Scientist: The target is a SET domain protein from Chlamydiaceae: MKVMSSSNETIYVSLSHHWQESCPYTVQRACQLLNFQFLPSLTFKDWQVEERVRKLCRKAQKKHLVSPIAKWLGELHKHDLIMPSMPPVAICWINSYIGYGVFARERIPAWAYIGEYTGIVRYRQAIWLDENDYCFRYPLSSGLWKYFTIDSGYQGNFTRFINHSDKPNVEAIGAFQGGLFHIIIRTIQTIEAGEELCYHYGPLYWKHRKKRSEFVPEEE

The starting binder is a nanobody, numbered sequentially along its chain: QVQLQESGGGLVQAGGSLRLSCAASGSDYYIVEMGWYRQAPGKEREFVAGIDGRGRTVYADSVKGRFTISRDNAKNTVYLQMNSLKPEDTAVYYCAVYARDKNSRYSYIFGPDLYWGQGTQVTVSS

A model of the two together, with the target as the first chain:
């Protein structure tokens, strides 16, 4: 059973780098402003992908390849995954090199749930390791993870705007719930109002890309 | 490098109570999730209860209402209060901890596995 977020949920957005100028928008309006389509949960490219992924997940459970921490986090965050809500954050413009980022609107304690990285689950194209900037490997156990990706290039949620840092204050961690692996984002330290949420994307993501620290600053 | 020290097991009659303790230490680690698993002879290790760094709890259906998990963050110690014990609760109980390296910058999508205690025997006689 799919659970859809209410159209009454709001997303705070600032078209400038000043997070305090952020305004609440409906999900539909925020999507228009930010040019993306909202997905409250994982969606599959087609029925063949869904069938294959669910079969592999069932196999992983039967072979005891689902880690105890993933099962634990799936149970702990079951409600958050089924009934997602917005944390106290805003999506704010940073600059032309980076685009948007996610900023805390109020103090967020350590180990707090932020959200699930949603998108379209599909096969990876073998010749394009970095198919777009918004792909996250689907966290199947063992070597099978290399076949699937969560593509948030156009369809996803606010977590697609969370940037990388070599000094992260959030983490992406696997959770198993409802027969599927999920990627959840949670804080790893207290985040003060106005701080940007960032996690480490991993070394494979940066192999052919330029990090934020390697850019020449624009105007700031 | 994470060390776990368990205590509190033993023999008890059905209907009785026991309190398990597990102290976690590791100077370079945040001790985040703490919990308990159990394993009866000839059976697979099963989840009993867990508590996260913010105090939220999860229980297996078989122990809800009878067991209470709690933690003391200052001591990095998790407790399992086991009331109304039944013979089917007889098992070796293992402390389990997720610990994050304070200096790690990486996300743990496939994450390191849990750290495990040595186990403590709980026997419930009828």
């Amino acid at each position: 059973m799919k659970v859809m977020s209410s159209s009454n949920e709001t997303i705070y957005v600032s078209l400038s780098h000043h997070w305090q100028e952020s305004c609440p928008y409906t999900v539909q309006r925020a999507c228009q402003l930010l040019n993306f389509q909202f997905l409250p949960s994982l969606t599959f490219k087609d029925w063949q992908v869904e069938e294959r992924v669910r079969k592999l997940c069932r196999k992983a459970q039967k072979k005891h390849l689902v880690s105890p921490i993933a099962k634990w986090l799936g149970e702990l965050h079951k409600h958050d995954l089924i009934m997602p809500s917005m944390p106290p954050v805003a999506i704010c413009w940073i600059n032309s090199y980076i685009g948007y980022g996610v900023f805390a609107r109020e103090r967020i304690p350590a180990w707090a749930y932020i959200g699930e990285y949603t998108g379209i689950v599909r096969y990876r194209q073998a010749i394009w390791l970095d198919e777009n900037d918004y792909c996250f490997r689907y966290p199947l156990s063992s070597g099978l993870w290399k076949y699937f990706t969560i593509d948030s290039g156009y369809q996803g949620n606010f977590t697609r705007f969370i940037n990388h840092s070599d000094k992260p204050n959030v983490e992406a961690i696997g959770a198993f719930q409802g027969g599927l692996f999920h990627i959840i984002i949670r804080t790893i330290q207290t985040i003060e109002a106005g701080e940007e949420l960032c996690y480490h994307y991993g070394p494979l993501y940066w192999k052919h890309r330029k990090k934020r620290s390697e850019f020449v600053p624009e105007e700031e | 490098q994470v060390q776990l020290q368990e205590s509190g097991g033993g023999l008890v009659q059905a209907g009785g109570s026991l309190r398990l303790s597990c102290a976690a230490s590791g100077s370079d680690y945040y001790i985040v999730e703490m919990g308990w698993y159990r394993q009866a002879p000839g059976k697979e290790r099963e989840f009993v209860a867990g508590i996260d760094g913010r105090g939220r709890t999860v229980y297996a259906d078989s122990v809800k209402g009878r067991f209470t998990i709690s933690r003391d963050n200052a001591k990095n110690t998790v407790y399992l209060q086991m009331n109304s014990l039944k013979p089917e609760d007889t098992a070796v109980y293992y402390c389990a901890v997720y610990a994050r390296d304070k200096n790690s910058r990486y996300s743990y999508i496939f994450g390191p596995d849990l750290y495990w205690g040595q186990g403590t025997q709980v026997t419930v006689s009828s």

Colleague: All the structures and binding effects here are computed, not measured.

Scientist: How would binding shift if the binder took on L114F, in CDR3?

Colleague: It is predicted to strengthen greatly. Leucine and phenylalanine both rest against P68, I69 and W72 on a target helix, but the larger aromatic ring probably fills this hydrophobic patch better. The variant becomes the incumbent, the best design so far.

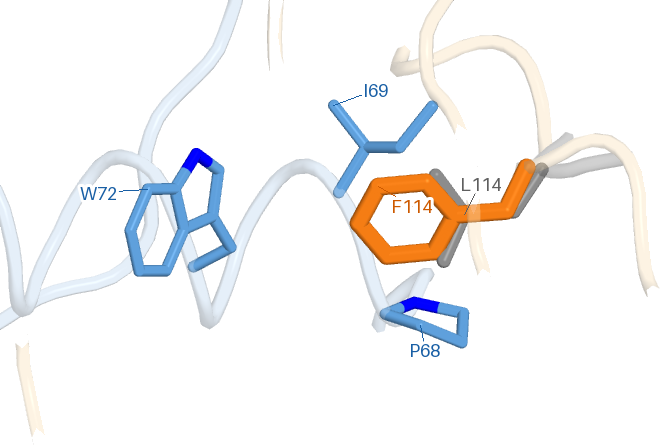
Binder substitution L114F, with the old side chain gray, the new one orange, and target P68, I69 and W72 blue. Dashes in these pictures mark polar contacts in a single prediction; only those that persist from model to model count as bonds in the text.

Scientist: True or false: compared with the incumbent, R100A in CDR3 changes binding very little.

Colleague: False; predicted binding deteriorates sharply. The arginine lies against target W111 and I188 and forms a salt bridge with target E171. Alanine has neither that reach nor that charge, which may be why the binder can no longer be placed reliably. R100 stays.

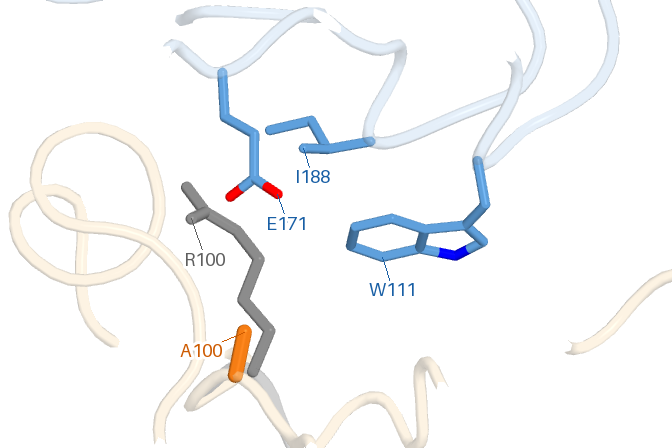
R100A laid onto the incumbent's pose, beside target W111, E171 and I188.

Scientist: Any binding penalty from V58A, in CDR2?

Colleague: Yes, a predicted penalty. Valine spans target W72 and L76, whereas alanine reaches only W72. Trimming the side chain probably leaves a gap against the helix, so V58 is kept.

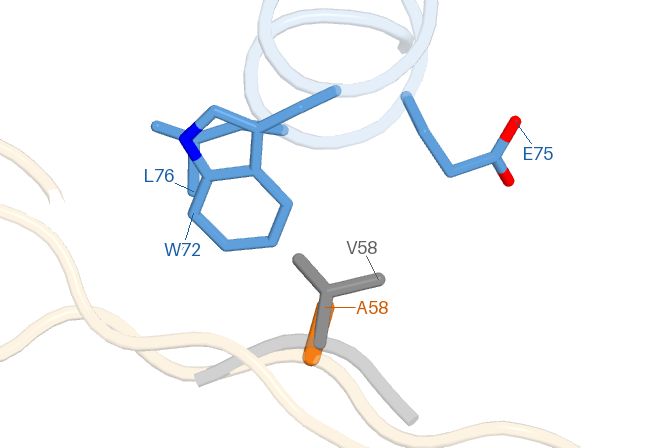
V58A beside target W72, E75 and L76.

Scientist: If the CDR2 variant R56K were made, would it lose grip on the target?

Colleague: No, its grip is expected to tighten. Lysine keeps arginine's contact with target L76 and adds a hydrogen bond to that residue's backbone. In CDR3, binder Y98, I109 and F110 also pick up contacts with target I173, I183 and G174, respectively, so the benefit may be partly indirect. R56K joins L114F in the incumbent.

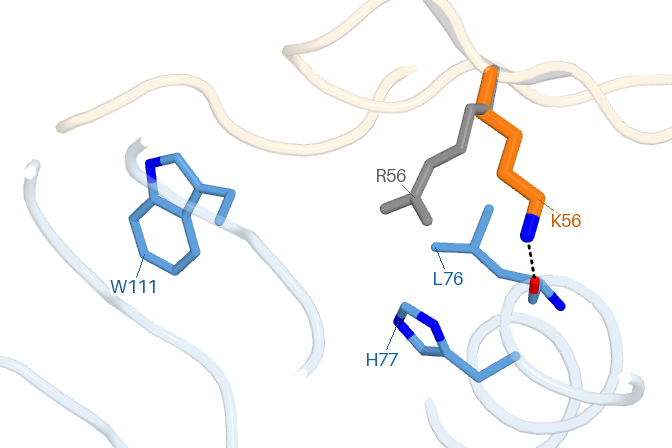
R56K beside target L76, H77 and W111.

Scientist: How would binding shift with F114E, back in CDR3?

Colleague: It is predicted to weaken severely, and no dependable bound arrangement emerges. The ring covers target P68, I69 and W72, and burying a charged carboxylate on that nonpolar surface is probably costly. F114 remains.

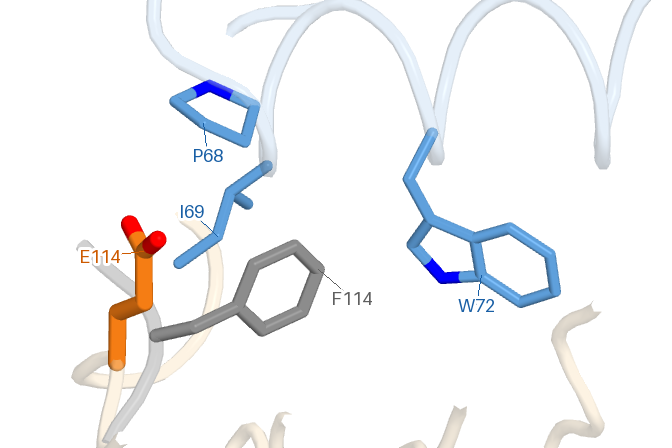
F114E superimposed on the incumbent's pose, with target P68, I69 and W72.

Scientist: True or false: R54Y, in CDR2, makes little difference to binding.

Colleague: True, as modelled. Arginine hydrogen-bonds to the backbone of target W111, and tyrosine bonds to the backbone of neighboring A110 instead. That looks like an even trade, despite some lost CDR3 packing. The incumbent keeps R54.

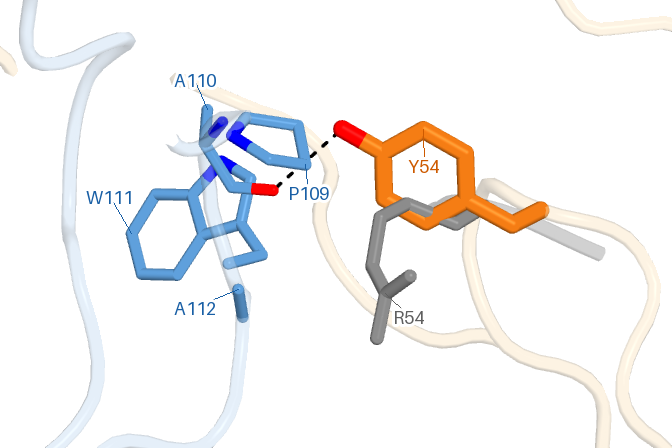
R54Y beside target P109, A110, W111 and A112.

Scientist: Any penalty from V58A now that the binder carries K56?

Colleague: Yes, and this round the predicted penalty is large. Alanine again holds target W72 but loses L76. In addition, binder Y98 leaves target I173, and binder F110 leaves target G174 and F181. Those wider losses may explain why the same substitution costs more in this background. V58 stays.

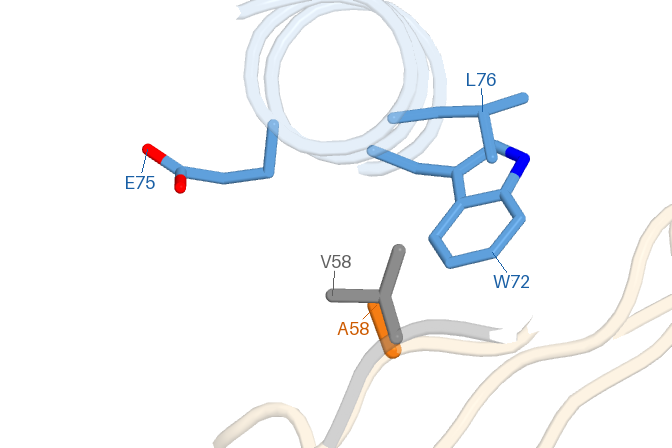
V58A in the K56 background, beside target W72, E75 and L76.

Scientist: Would a variant with R100I in CDR3 lose grip?

Colleague: Yes, its computed grip loosens drastically, leaving no convincing docked position. Isoleucine could in principle offer a nonpolar surface to target W111 and I188, but it cannot pair with target E171. Together with the alanine result, this suggests that arginine's length, charge or both matter. R100 is retained.

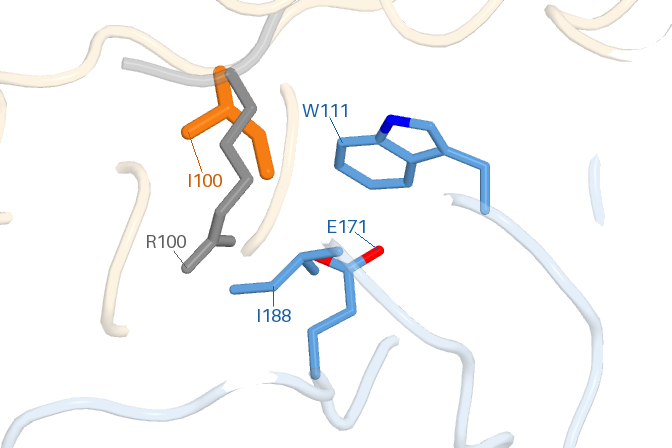
R100I laid onto the incumbent's pose, with target W111, E171 and I188.

Scientist: How would binding respond to Y108N, also in CDR3?

Colleague: It is predicted to weaken. Tyrosine only grazes target A172 and I173, and asparagine is similarly peripheral, so direct contacts don't explain the result. Nearby, binder F110 trades target G174 and F181 for W145, hinting that the tyrosine helps shape the loop. Y108 stays.

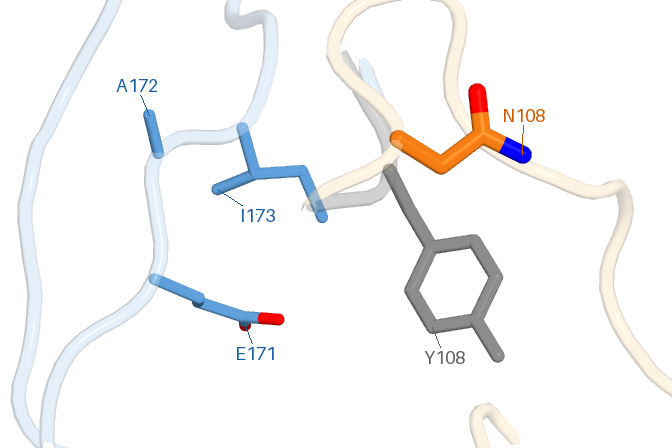
Y108N beside target E171, A172 and I173.

Scientist: True or false: the neighboring binder substitution S107Y leaves binding much as it is.

Colleague: True, according to the prediction. Serine sits against target A172 and hydrogen-bonds to its backbone, while tyrosine merely brushes it. Some other CDR3 packing goes too, though binder I109 gains target P139. The contacts don't make clear why this is tolerated. With no advantage from the change, S107 remains.

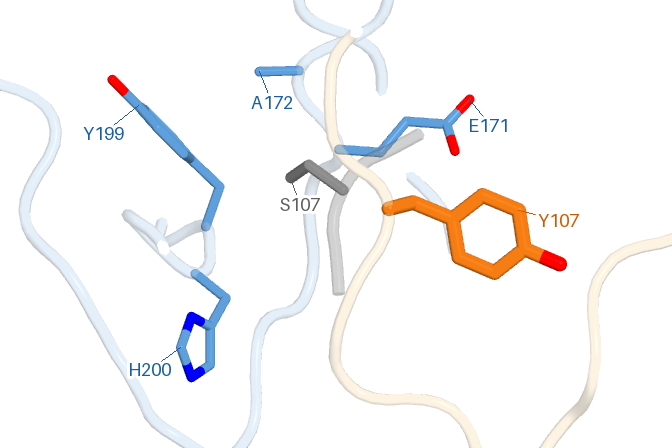
S107Y beside target E171, A172, Y199 and H200.

Scientist: Any binding penalty from I109L, in the same loop?

Colleague: Yes, a heavy predicted penalty, with no trustworthy placement of the binder. Isoleucine nestles against target F136, A172 and I183, while its backbone hydrogen-bonds to that of target G174. Leucine is the same size but branches farther from the backbone, so the site seems to select for shape as well as hydrophobicity. I109 is kept.

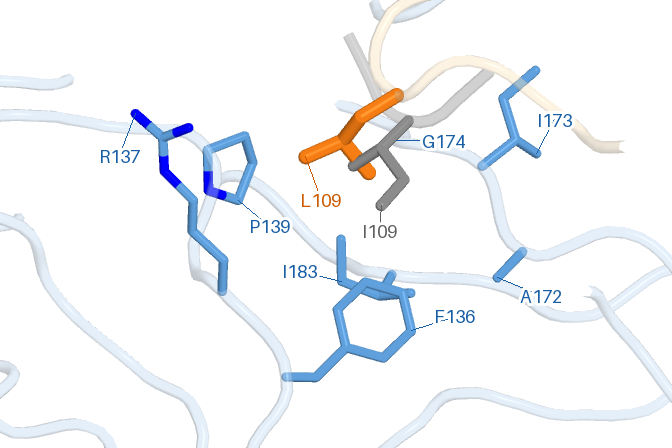
I109L among target F136, P139, A172, G174 and I183.

Scientist: If the CDR3 variant Y98K were made, would it lose grip?

Colleague: Yes, its grip is expected to loosen greatly, and how it would sit becomes uncertain. The tyrosine lies against target I69 and I173. Lysine probably suits those nonpolar side chains poorly, replacing a broad ring with a flexible, charged chain. Y98 stays.

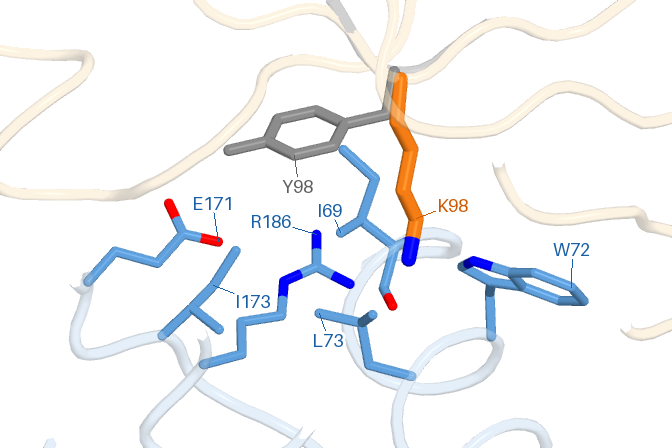
Y98K superimposed on the incumbent's pose, with target I69, W72, L73, E171, I173 and R186.

Scientist: How would binding shift if the binder took on I51V, in CDR2?

Colleague: It is predicted to stay about the same. Either side chain only skims target W72, so shortening it probably removes little from the interface. The incumbent retains I51.

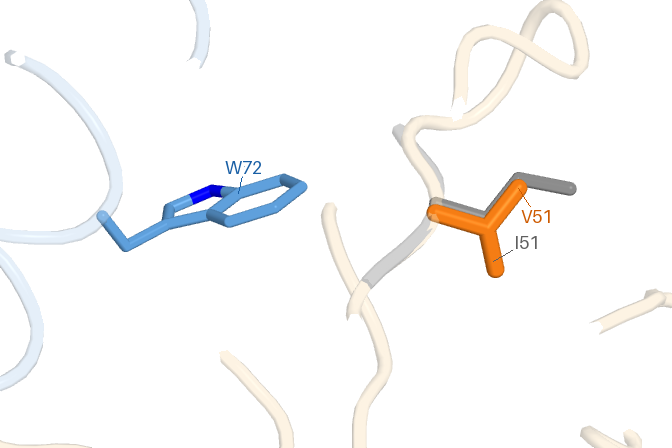
I51V beside target W72.

Scientist: True or false: D52S, next along CDR2, changes binding very little.

Colleague: True, as computed. Serine touches target L76 just as aspartate does, suggesting that the negative charge is dispensable. New contacts elsewhere, including a backbone hydrogen bond between binder Y108 and target A172, bring no net benefit. D52 stays.

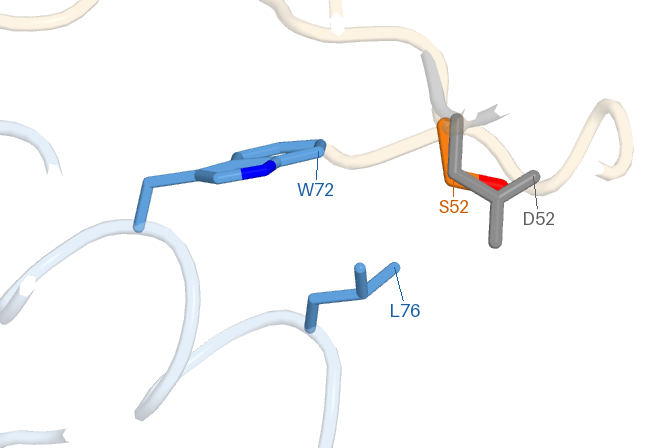
D52S beside target W72 and L76.

Scientist: Any binding penalty from Y98H, in CDR3?

Colleague: Yes, a penalty is predicted, though a smaller one than for lysine. Histidine keeps target I69 but loses I173. Binder I109 also loses its backbone bond to target G174, and binder F110 comes away from target G174 and F181. The smaller, more polar ring seems to do only part of tyrosine's job, so Y98 remains.

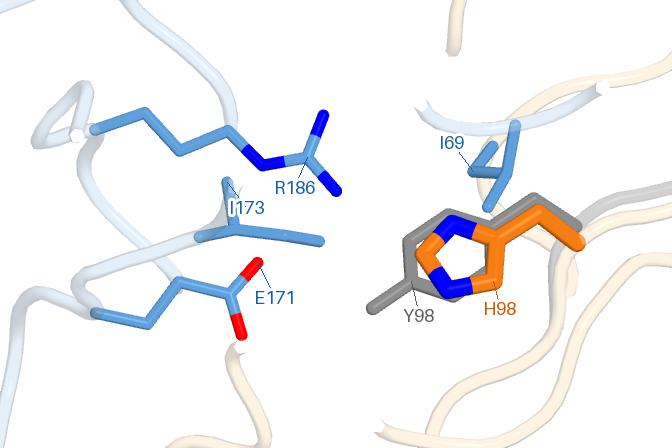
Y98H beside target I69, E171, I173 and R186.

Scientist: Which design comes out best overall?

Colleague: The one carrying L114F and R56K, which is predicted to bind far better than the starting nanobody and has a confidently modelled interface: QVQLQESGGGLVQAGGSLRLSCAASGSDYYIVEMGWYRQAPGKEREFVAGIDGRGKTVYADSVKGRFTISRDNAKNTVYLQMNSLKPEDTAVYYCAVYARDKNSRYSYIFGPDFYWGQGTQVTVSS

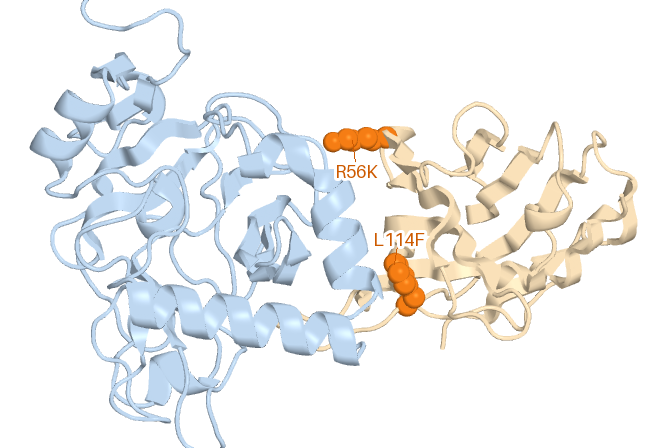
The whole final complex, with the target pale blue, the binder pale orange, and the binder's changed side chains, K56 and F114, as orange spheres.

Scientist: What does this target want from a binder?

Colleague: The predictions favor close nonpolar packing on the target's helical surface at P68, I69, W72 and L76. On the binder, that means phenylalanine over leucine at 114 and valine over alanine at 58. They also prefer lysine to arginine at 56, where it bonds to the target backbone.

Along the target's strands, they favor a set of CDR3 anchors. Binder Y98 spans target I69 and I173 with its large ring. Binder R100 supplies a long, positive side chain that lies on target W111 and I188 and pairs with E171. Binder I109 fits a beta-branched side chain against target F136, A172 and I183 while its backbone pairs with G174. Binder Y108 is worth keeping too, despite its light contact.

Binder positions 51, 52, 54 and 107 tolerate the substitutions tried, without gain. What the predictions argue against is putting glutamate at 114 or lysine at 98 against nonpolar surfaces, shrinking 58, 98 or 100, and treating leucine as interchangeable with isoleucine at 109.